# Editing an antibody Fv against ArdR

The target was the antirestriction protein ArdR from Marinobacter, possibly a single domain of it.

Target sequence: MNDHTNCIRLAQAWRDDRPQLAGTGFVVVCNDQSCGWINMIRNPECWAPGCIAVGTNGDLWQAMGGNDYDGAARWERITHTTENDQ

Starting Fv: VH: QVQLQQSGPGLVKPSQTLSLTCGISGDSINDEYYEWNWLRQSPSRGLEWLGRTHYLEVPYNDYAVSMKSRITINPDTSRNQFSLQLNSVTPEDTAVYYCARTDYRFFRFGSFAFDVWGRGTLVTVSS VL: QSVLTQPPSASGTPGQRVTISCSGSSSNIGSNGANWYQQVPGKPPKLLIYYNNRRPSGVSDRFSGSKSGTSASLAISGLQSEDEADYYCEAWDSSLKGAVFGGGTKLTVL

The predicted pose of the binder on its target:
């Protein structure tokens, strides 16, 4: 199973318990566990490298760089276009 | 210097509602780095986490499963404080109640630490 | 019954190294790591170690932590009389969807 499919499923389950957050922000999924919610992509240092921020409408970002001690260095948007962009 | 100042009555009758307030100084309740928690401690049950609130644009709450039917935590951004309401109390709810802060920057893999604590409020439930 | 299991007591003499164990499960310490608190009687808990082995600012490097599988350990080196306190481990439990605590360990400095 693709990690993105499972992250999307976990994020939706998290939102289903919290209707006031439906359709907004990002659910952060780390190691196959929903870990929190952020209103916008920011503060990568709060998260371990490899965490996925799951937005609405397929918007996905991954915490990149850094290390587990200092947290991630940045968020990078996950895209499906790899052949024509550079 | 972040400090948490708790207030509320120390004696509550069975079947009534326990209400406590935690004032925050040195931080803002809607700071994106922090979550705000209630816990309690008794000799018979030890330390127990009751729930938390997080407020940015839209507040959200998580409650311990055992408490969900009776508990409400409310942020109040205008007064920079948050409250605990626990309904239908029994003598088993007698405990020292604490408010506490979680530093969101160290929230990883579901790890969850309480880095600043209020001084505690003893609440006795007795007729 | 505490979800995390700690020995009820521990002791040592000044200058010694003492360890306190905490036994959990895959749904808590195993997946999420452990935090440690010191509580002096009459006061709230104070965070000593978060996420297994990390110290918040202002905590002495005499305190250290580790994790092995589903168990965690707190070590106190250079034991001092002011280290007499109760020590609690804590972890997030993914099955219970909340923080869970050990029953505490009373440390006596002889």
């Amino acid at each position: 199973m693709n990690d993105h499919t499972n992250c999307i499923r976990l994020a939706q389950a998290w939102r289903d318990d919290r209707p006031q957050l439906a359709g907004t922000g990002f659910v952060v999924v780390c190691n196959d566990q929903s870990c929190g919610w952020i209103n916008m992509i920011r503060n990568p240092e709060c998260w371990a490298p490899g965490c996925i921020a799951v937005g609405t409408n397929g918007d996905l970002w991954q915490a990149m760089g850094g290390n587990d001690y200092d947290g991630a260095a940045r968020w990078e948007r996950i895209t499906h276009t790899t052949e024509n962009d550079q | 210097q972040v400090q948490l100042q708790q207030s509320g009555p120390g004696l509550v009758k069975p079947s009534q509602t326990l209400s406590l307030t935690c004032g925050i100084s040195g931080d803002s309740i809607n700071d994106e780095y922090y979550e705000w928690n209630w816990l309690r401690q008794s000799p018979s049950r030890g330390l127990e986490w009751l729930g938390r609130t997080h407020y940015l644009e839209v507040p959200y709450n998580d409650y311990a499963v055992s408490m969900k039917s009776r508990i409400t935590i409310n942020p109040d951004t205008s007064r920079n404080q948050f409250s605990l309401q626990l309904n239908s109390v029994t003598p088993e709810d007698t405990a020292v109640y604490y408010c506490a802060r979680t530093d969101y920057r160290f929230f990883r893999f579901g790890s969850f630490a309480f880095d600043v604590w209020g001084r505690g409020t003893l609440v006795t439930v007795s007729s | 019954q505490s979800v995390l299991t700690q020995p009820p007591s521990a002791s040592g003499t000044p200058g010694q190294r003492v360890t306190i164990s905490c036994s959990g499960s895959s749904s808590n310490i195993g997946s999420n790591g452990a935090n440690w608190y010191q509580q002096v009687p009459g006061k709230p808990p104070k965070l000593l170690i978060y996420y297994n082995n990390r110290r918040p600012s202002g905590v002495s490097d005499r305190f250290s932590g580790s994790k092995s599988g589903t168990s965690a350990s707190l070590a106190i080196s250079g034991l001092q009389s002011e280290d007499e306190a109760d020590y609690y481990c804590e972890a997030w439990d993914s099955s219970l969807k909340g923080a869970v605590f050990g029953g505490g360990t009373k440390l006596t400095v002889l």

Numbering runs sequentially along each chain rather than by an antibody scheme. Binder residues are marked heavy or light, and unmarked residues belong to the target.

The site combined hydrophobic residues (W14, L21, W37, C46, W47), a strand carrying the polar Q33, and loops bearing R18, R42, D68 and Y69. The starting Fv met it mostly through the heavy chain. All structures and binding effects described here were computed, not measured. Each mutant was made from the template, meaning the best design so far, and compared with it.

## 1. Heavy Y33S

Heavy Y33, in CDR-H1, lay against N43 and C46 and hydrogen-bonded to E45. Upon the edit to serine, the complex was predicted to form less readily. No reliable pose emerged, but serine is probably too short to cover the surface the ring had reached.

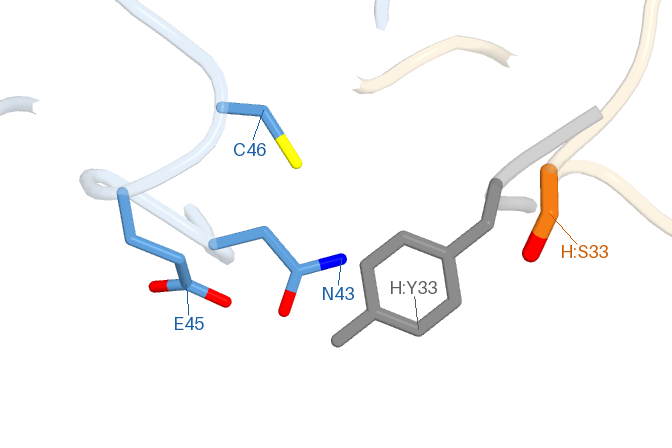
Heavy Y33S near N43, E45 and C46, with the old side chain gray, the new one orange and target residues blue. Only one of the repeated predictions is pictured each time, with dashes for its possible hydrogen bonds; only those that persist from model to model count as bonds in the text.

## 2. Heavy P59F and heavy Y104S

The backbone of heavy P59 (CDR-H2) hydrogen-bonded to Q20, while heavy Y104 (CDR-H3) grazed G36, W37 and C46. Against the target, the modelled mutant performed worse than the template. It could not be placed with confidence. Losing either the proline's backbone restraint or the tyrosine's ring could have been responsible.

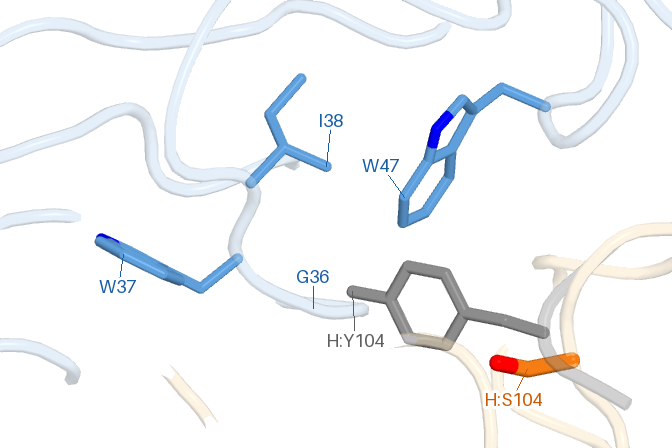
Heavy Y104S beside G36, W37, I38 and W47.

## 3. Heavy E57K and heavy R108N

Heavy E57 (CDR-H2) just reached N39, and heavy R108 (CDR-H3) rested on A48 and hydrogen-bonded to the Y69 backbone. Together the edits appeared detrimental to predicted binding. The pose was uncertain. Asparagine lacks arginine's reach and positive charge, which may have mattered near the acidic loop around Y69, though the charge reversal at heavy 57 could also have hurt.

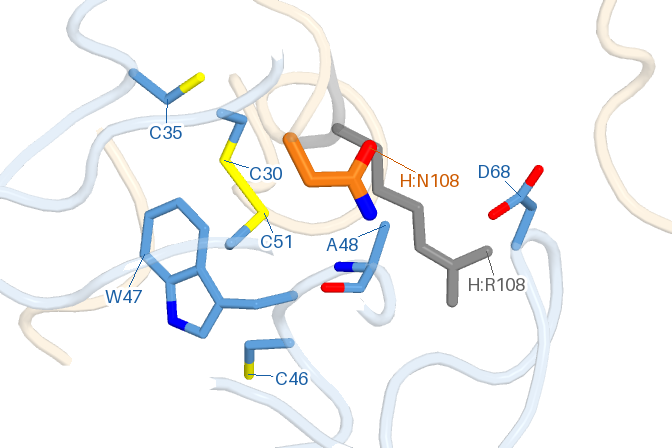
Heavy R108N among C46, W47, A48 and D68.

## 4. Light S94G

Light S94, in CDR-L3, hydrogen-bonded to Q33. After the edit to glycine, the Fv was expected to bind about as before, and the template was kept. Glycine only brushed Q33, suggesting that the serine's bond was worth little, as is common when water can take a partner's place.

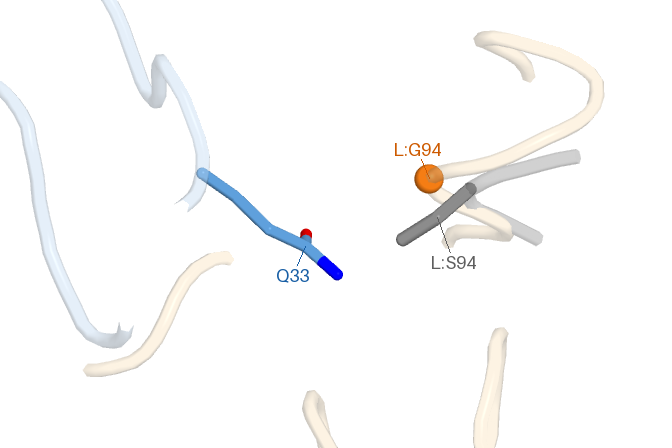
Light S94G next to Q33.

## 5. Light N32H

Light N32, in CDR-L1, made only marginal contact with Q33. With histidine there, the modelled complex formed about as readily, so the edit was not adopted. Histidine leaned on Q33 and hydrogen-bonded to it, and light K97 gained a salt bridge with D17. The cost of stripping water from these polar groups may have offset the new bonds.

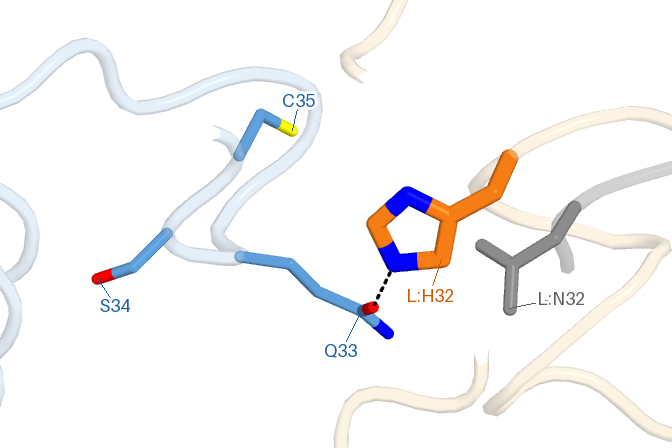
Light N32H alongside Q33, S34 and C35.

## 6. Light S94D

Aspartate replaced light S94, the hydrogen-bond partner of Q33. This mutant was predicted to perform worse than the template. It gave no dependable pose. Since glycine had been tolerated, the penalty probably came from the added carboxylate more than from the missing hydroxyl, perhaps because the neighbouring target residue D32 is also acidic.

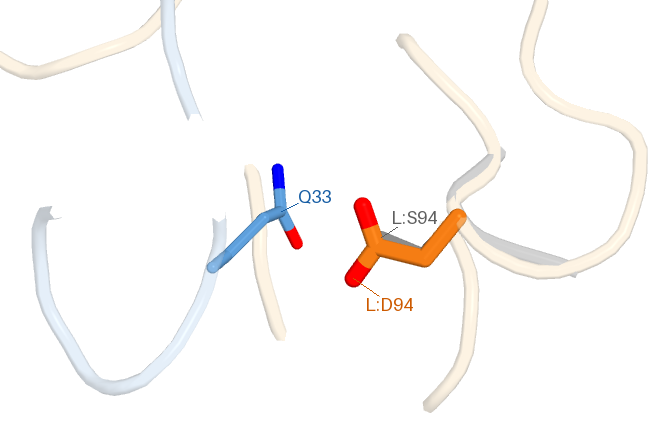
Light S94D near Q33, with the mutant laid onto the template's pose.

## 7. Heavy N61R and light N32D

Heavy N61 (CDR-H2) skimmed R18, and light N32 skimmed Q33. In the calculations, the pair appeared detrimental to binding. The mutant's placement was unresolved. Charge repulsion was plausible at either position, with arginine near R18 and aspartate near target D32, but the effects could not be separated.

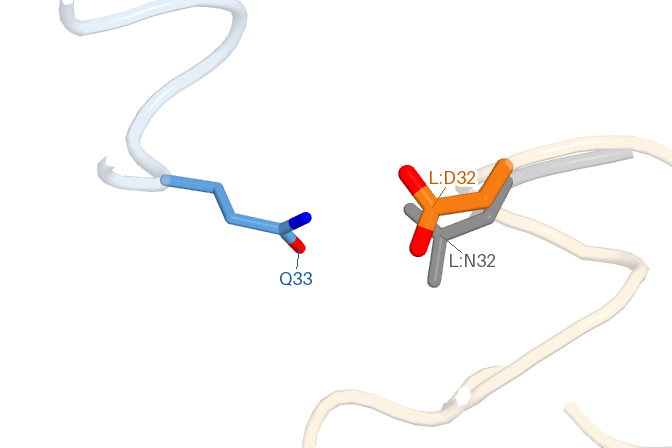
Light N32D near Q33, with the mutant superimposed on the template's pose.

## 8. Heavy Y60W

Heavy Y60, in CDR-H2, sat against W14, L21 and W37. After the edit to tryptophan, the Fv was predicted to bind tighter, and it became the template. Tryptophan kept those partners and added R18, while heavy H54 came to rest on W37. The larger indole probably covered this hydrophobic patch more fully, and its face is well suited to a nearby arginine.

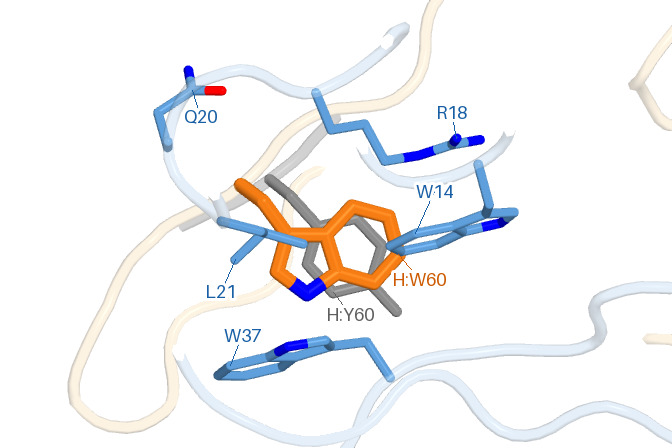
Heavy Y60W among W14, R18, Q20, L21 and W37.

## 9. Heavy Y33N and heavy F109K

In the new template, heavy Y33 hydrogen-bonded to N43 and contacted both it and C46. Heavy F109 (CDR-H3) lay across A48, D68 and Y69. Upon these edits, the complex was predicted to form far less readily. No trustworthy pose was found. The result fitted the earlier cost of removing the heavy Y33 ring, although lysine at heavy 109 may have added a penalty of its own.

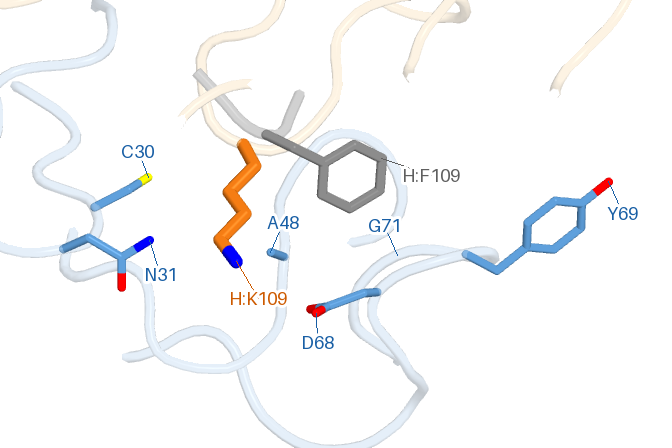
Heavy F109K near C30, N31, A48, D68 and Y69.

## 10. Heavy F109G and light S31K

Heavy F109 contacted A48, D68 and Y69, whereas light S31 (CDR-L1) had no consistent partner. The modelled mutant performed far better than the template, and both edits were carried forward. Glycine lightly touched C30, Q33, C35 and A48, the lysine lay along Q33, and heavy F112 gained contact with C35. Removing the ring may have let CDR-H3 settle closer, and lysine may have suited the area around target D32. Neither edit was tested alone.

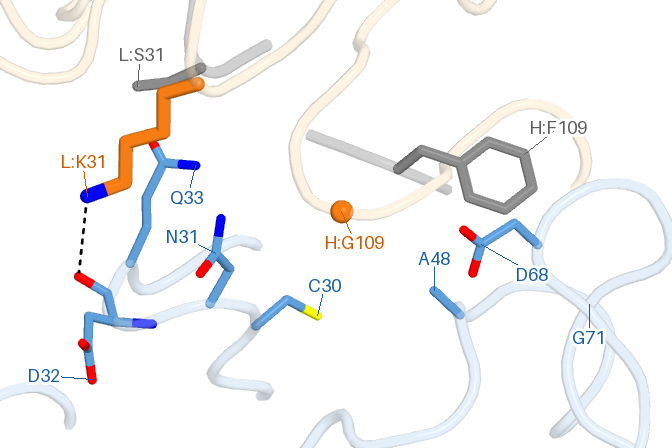
Heavy F109G and light S31K with C30, N31, D32, Q33, A48 and D68.

## 11. Heavy L56I and heavy Y104A

Heavy L56 (CDR-H2) rested on N39, and heavy Y104 now lay against C46 and W47. The edits appeared detrimental to computed binding. Isoleucine kept N39 and added I38, but alanine retained only C46. Heavy V58 traded Q20 for W37, heavy W60 traded R18 for G36 and a bond to the W37 backbone, and heavy F112 lost C35. Uncovering W47 was a plausible cause, as was the rearrangement of CDR-H2 around a β-branched residue.

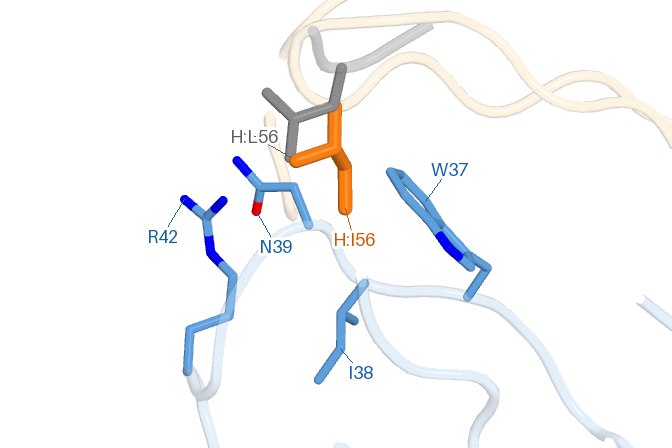
Heavy L56I beside W37, I38, N39 and R42.

## 12. Heavy W60Y

This edit returned heavy W60, which contacted W14, R18, L21 and W37, to tyrosine. Afterwards the Fv was expected to bind far more loosely. Tyrosine touched the same residues, so the identity of the partners did not explain the loss. The indole's broader surface presumably fitted them better, in agreement with mutant 8.

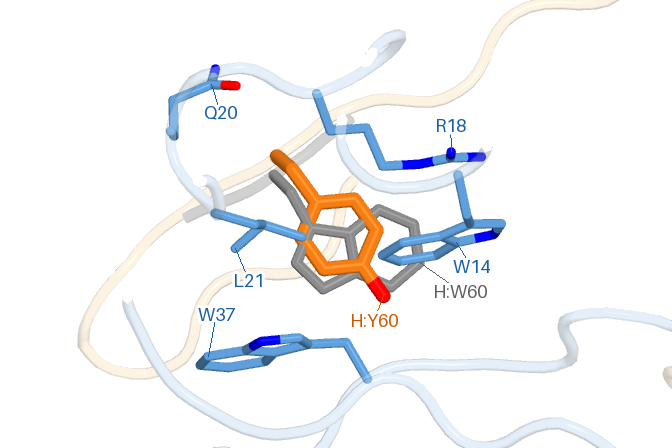
Heavy W60Y among W14, R18, Q20, L21 and W37.

## 13. Light N53L

Light N53, in CDR-L2, had no lasting contact with the target. Upon the edit to leucine, the predicted complex formed about as readily, and the template stayed. Leucine and light Y51 both met Y69, light R54 formed a salt bridge with D70, and heavy R108 touched D70. However, heavy R108 lost a bond to the D68 backbone and heavy F112 left C35, so gains and losses may have cancelled.

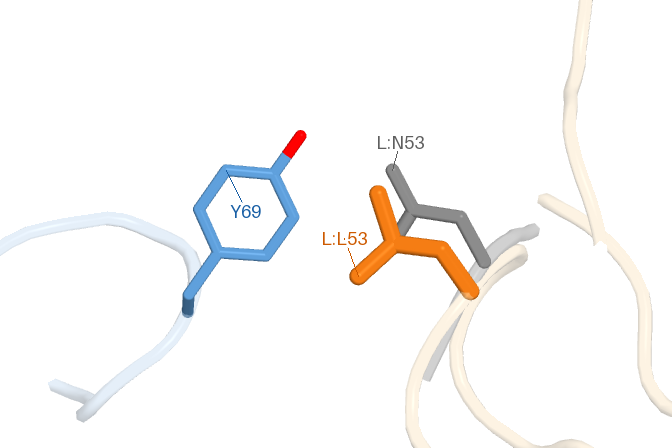
Light N53L next to Y69.

## 14. Heavy W60F and light N53S

Heavy W60 lay against W14, R18, L21 and W37, while light N53 had no regular partner. The mutant was computed to perform far worse than the template. Phenylalanine held only L21, and serine grazed Y69. Light K97 gained a salt bridge with D17, and heavy F112 lost C35. The smaller ring was the likelier cause, since heavy 60 had been sensitive to a single edit and light 53 had tolerated one.

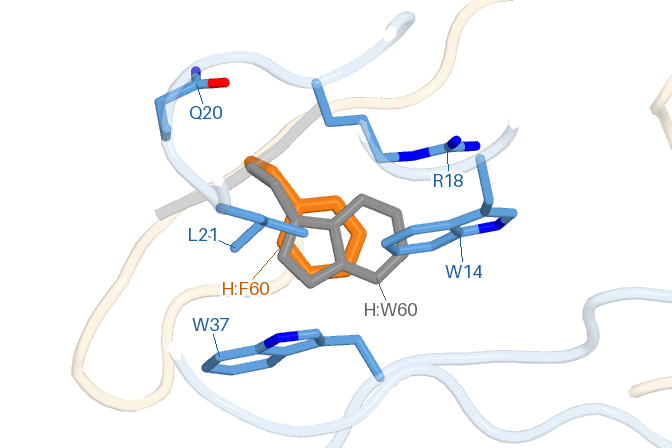
Heavy W60F with W14, R18, Q20, L21 and W37.

## 15. Light W92R

Light W92, in CDR-L3, scarcely reached Q33. Arginine there appeared beneficial to predicted binding, and this mutant became the template. It lay along Q33 and hydrogen-bonded to that residue and the S34 backbone. Heavy R52 gained a bond to the C35 backbone, and heavy L56 reached I38 and R42. Meanwhile heavy W60 lost R18, heavy F107 lost W47 and heavy F112 lost C35. A flexible hydrogen-bond donor probably suited the strand's exposed polar groups better than a rigid indole did.

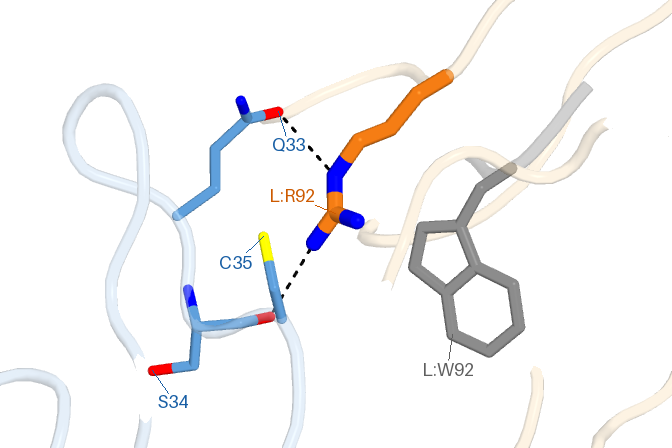
Light W92R alongside Q33, S34 and C35.

## 16. Heavy V58T and heavy N61R

In CDR-H2, heavy V58 touched Q20, and the backbone of heavy N61 hydrogen-bonded to R18. After both edits, the Fv was predicted to bind much as before, and neither was kept. Threonine contacted W37, and arginine preserved the backbone bond, which needs no particular side chain. Heavy W60 and heavy R108 gained bonds to the backbones of W37 and D70, respectively, without evident benefit. The tolerance of heavy N61R hinted that light N32D had been the liability in mutant 7, although the templates differed.

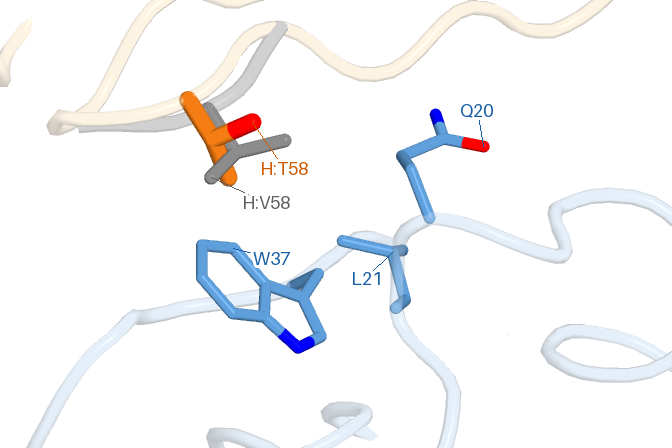
Heavy V58T near Q20, L21 and W37.

## 17. Heavy G109Y

Heavy G109 shared a backbone-to-backbone hydrogen bond with C46. Upon the edit to tyrosine, the modelled complex formed less readily. Tyrosine contacted C30, N31 and A48 and hydrogen-bonded to D68, but the C46 bond disappeared. Heavy R108 gained contacts with A48 and D70, and light R54 bonded to the Y69 backbone, while heavy L56 lost I38 and R42 and heavy D62 lost W14. The ring probably prevented a close backbone approach and shifted the Fv, supporting a role for glycine in mutant 10.

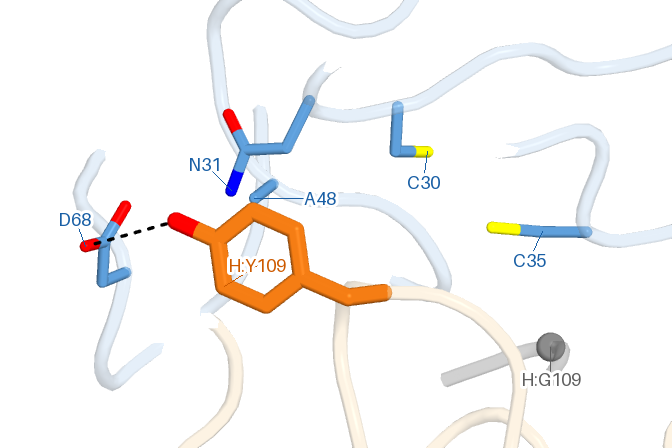
Heavy G109Y near C30, N31, C35, A48 and D68, with the template laid onto the mutant's pose.

## The resulting design

The best design was mutant 15, carrying heavy Y60W, heavy F109G, light S31K and light W92R. It was predicted to bind far better than the starting Fv, and its interface was modelled with confidence.

Final Fv: VH: QVQLQQSGPGLVKPSQTLSLTCGISGDSINDEYYEWNWLRQSPSRGLEWLGRTHYLEVPWNDYAVSMKSRITINPDTSRNQFSLQLNSVTPEDTAVYYCARTDYRFFRGGSFAFDVWGRGTLVTVSS VL: QSVLTQPPSASGTPGQRVTISCSGSSSNIGKNGANWYQQVPGKPPKLLIYYNNRRPSGVSDRFSGSKSGTSASLAISGLQSEDEADYYCEARDSSLKGAVFGGGTKLTVL

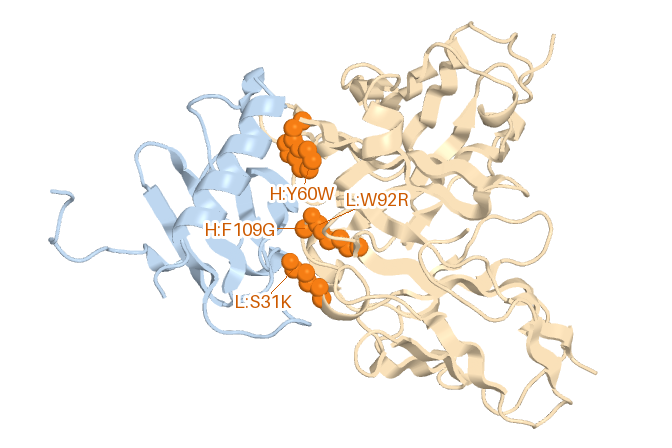
The whole final complex, with the target pale blue, the binder pale orange and side chains that differ from the start as orange spheres.

## What ArdR wants from a binder

The predictions most clearly favored tryptophan at heavy 60, against the hydrophobic patch around W14 and W37. At the Q33 strand they favored a long hydrogen-bond donor, arginine at light 92. Lysine at light 31 also fitted there, though its contribution was never isolated. At heavy 109 they favored glycine, whose backbone could meet that of C46.

Tyrosine at heavy 33, against N43 and C46, was worth keeping. So, probably, were heavy Y104 on C46 and W47 and heavy R108, which bonded to the backbones of E45, D68 and Y69, but both were edited only in pairs. Untested salt bridges joined heavy E32 to R42, heavy D62 to R18 and heavy K68 to D17.

The predictions disfavored smaller rings at heavy 60, short polar residues at heavy 33, bulk at heavy 109, and aspartate near Q33, at light 94 and possibly light 32. Extra contacts at light 32 and light 53 brought no predicted gain, so a new contact alone was not reason enough to keep an edit.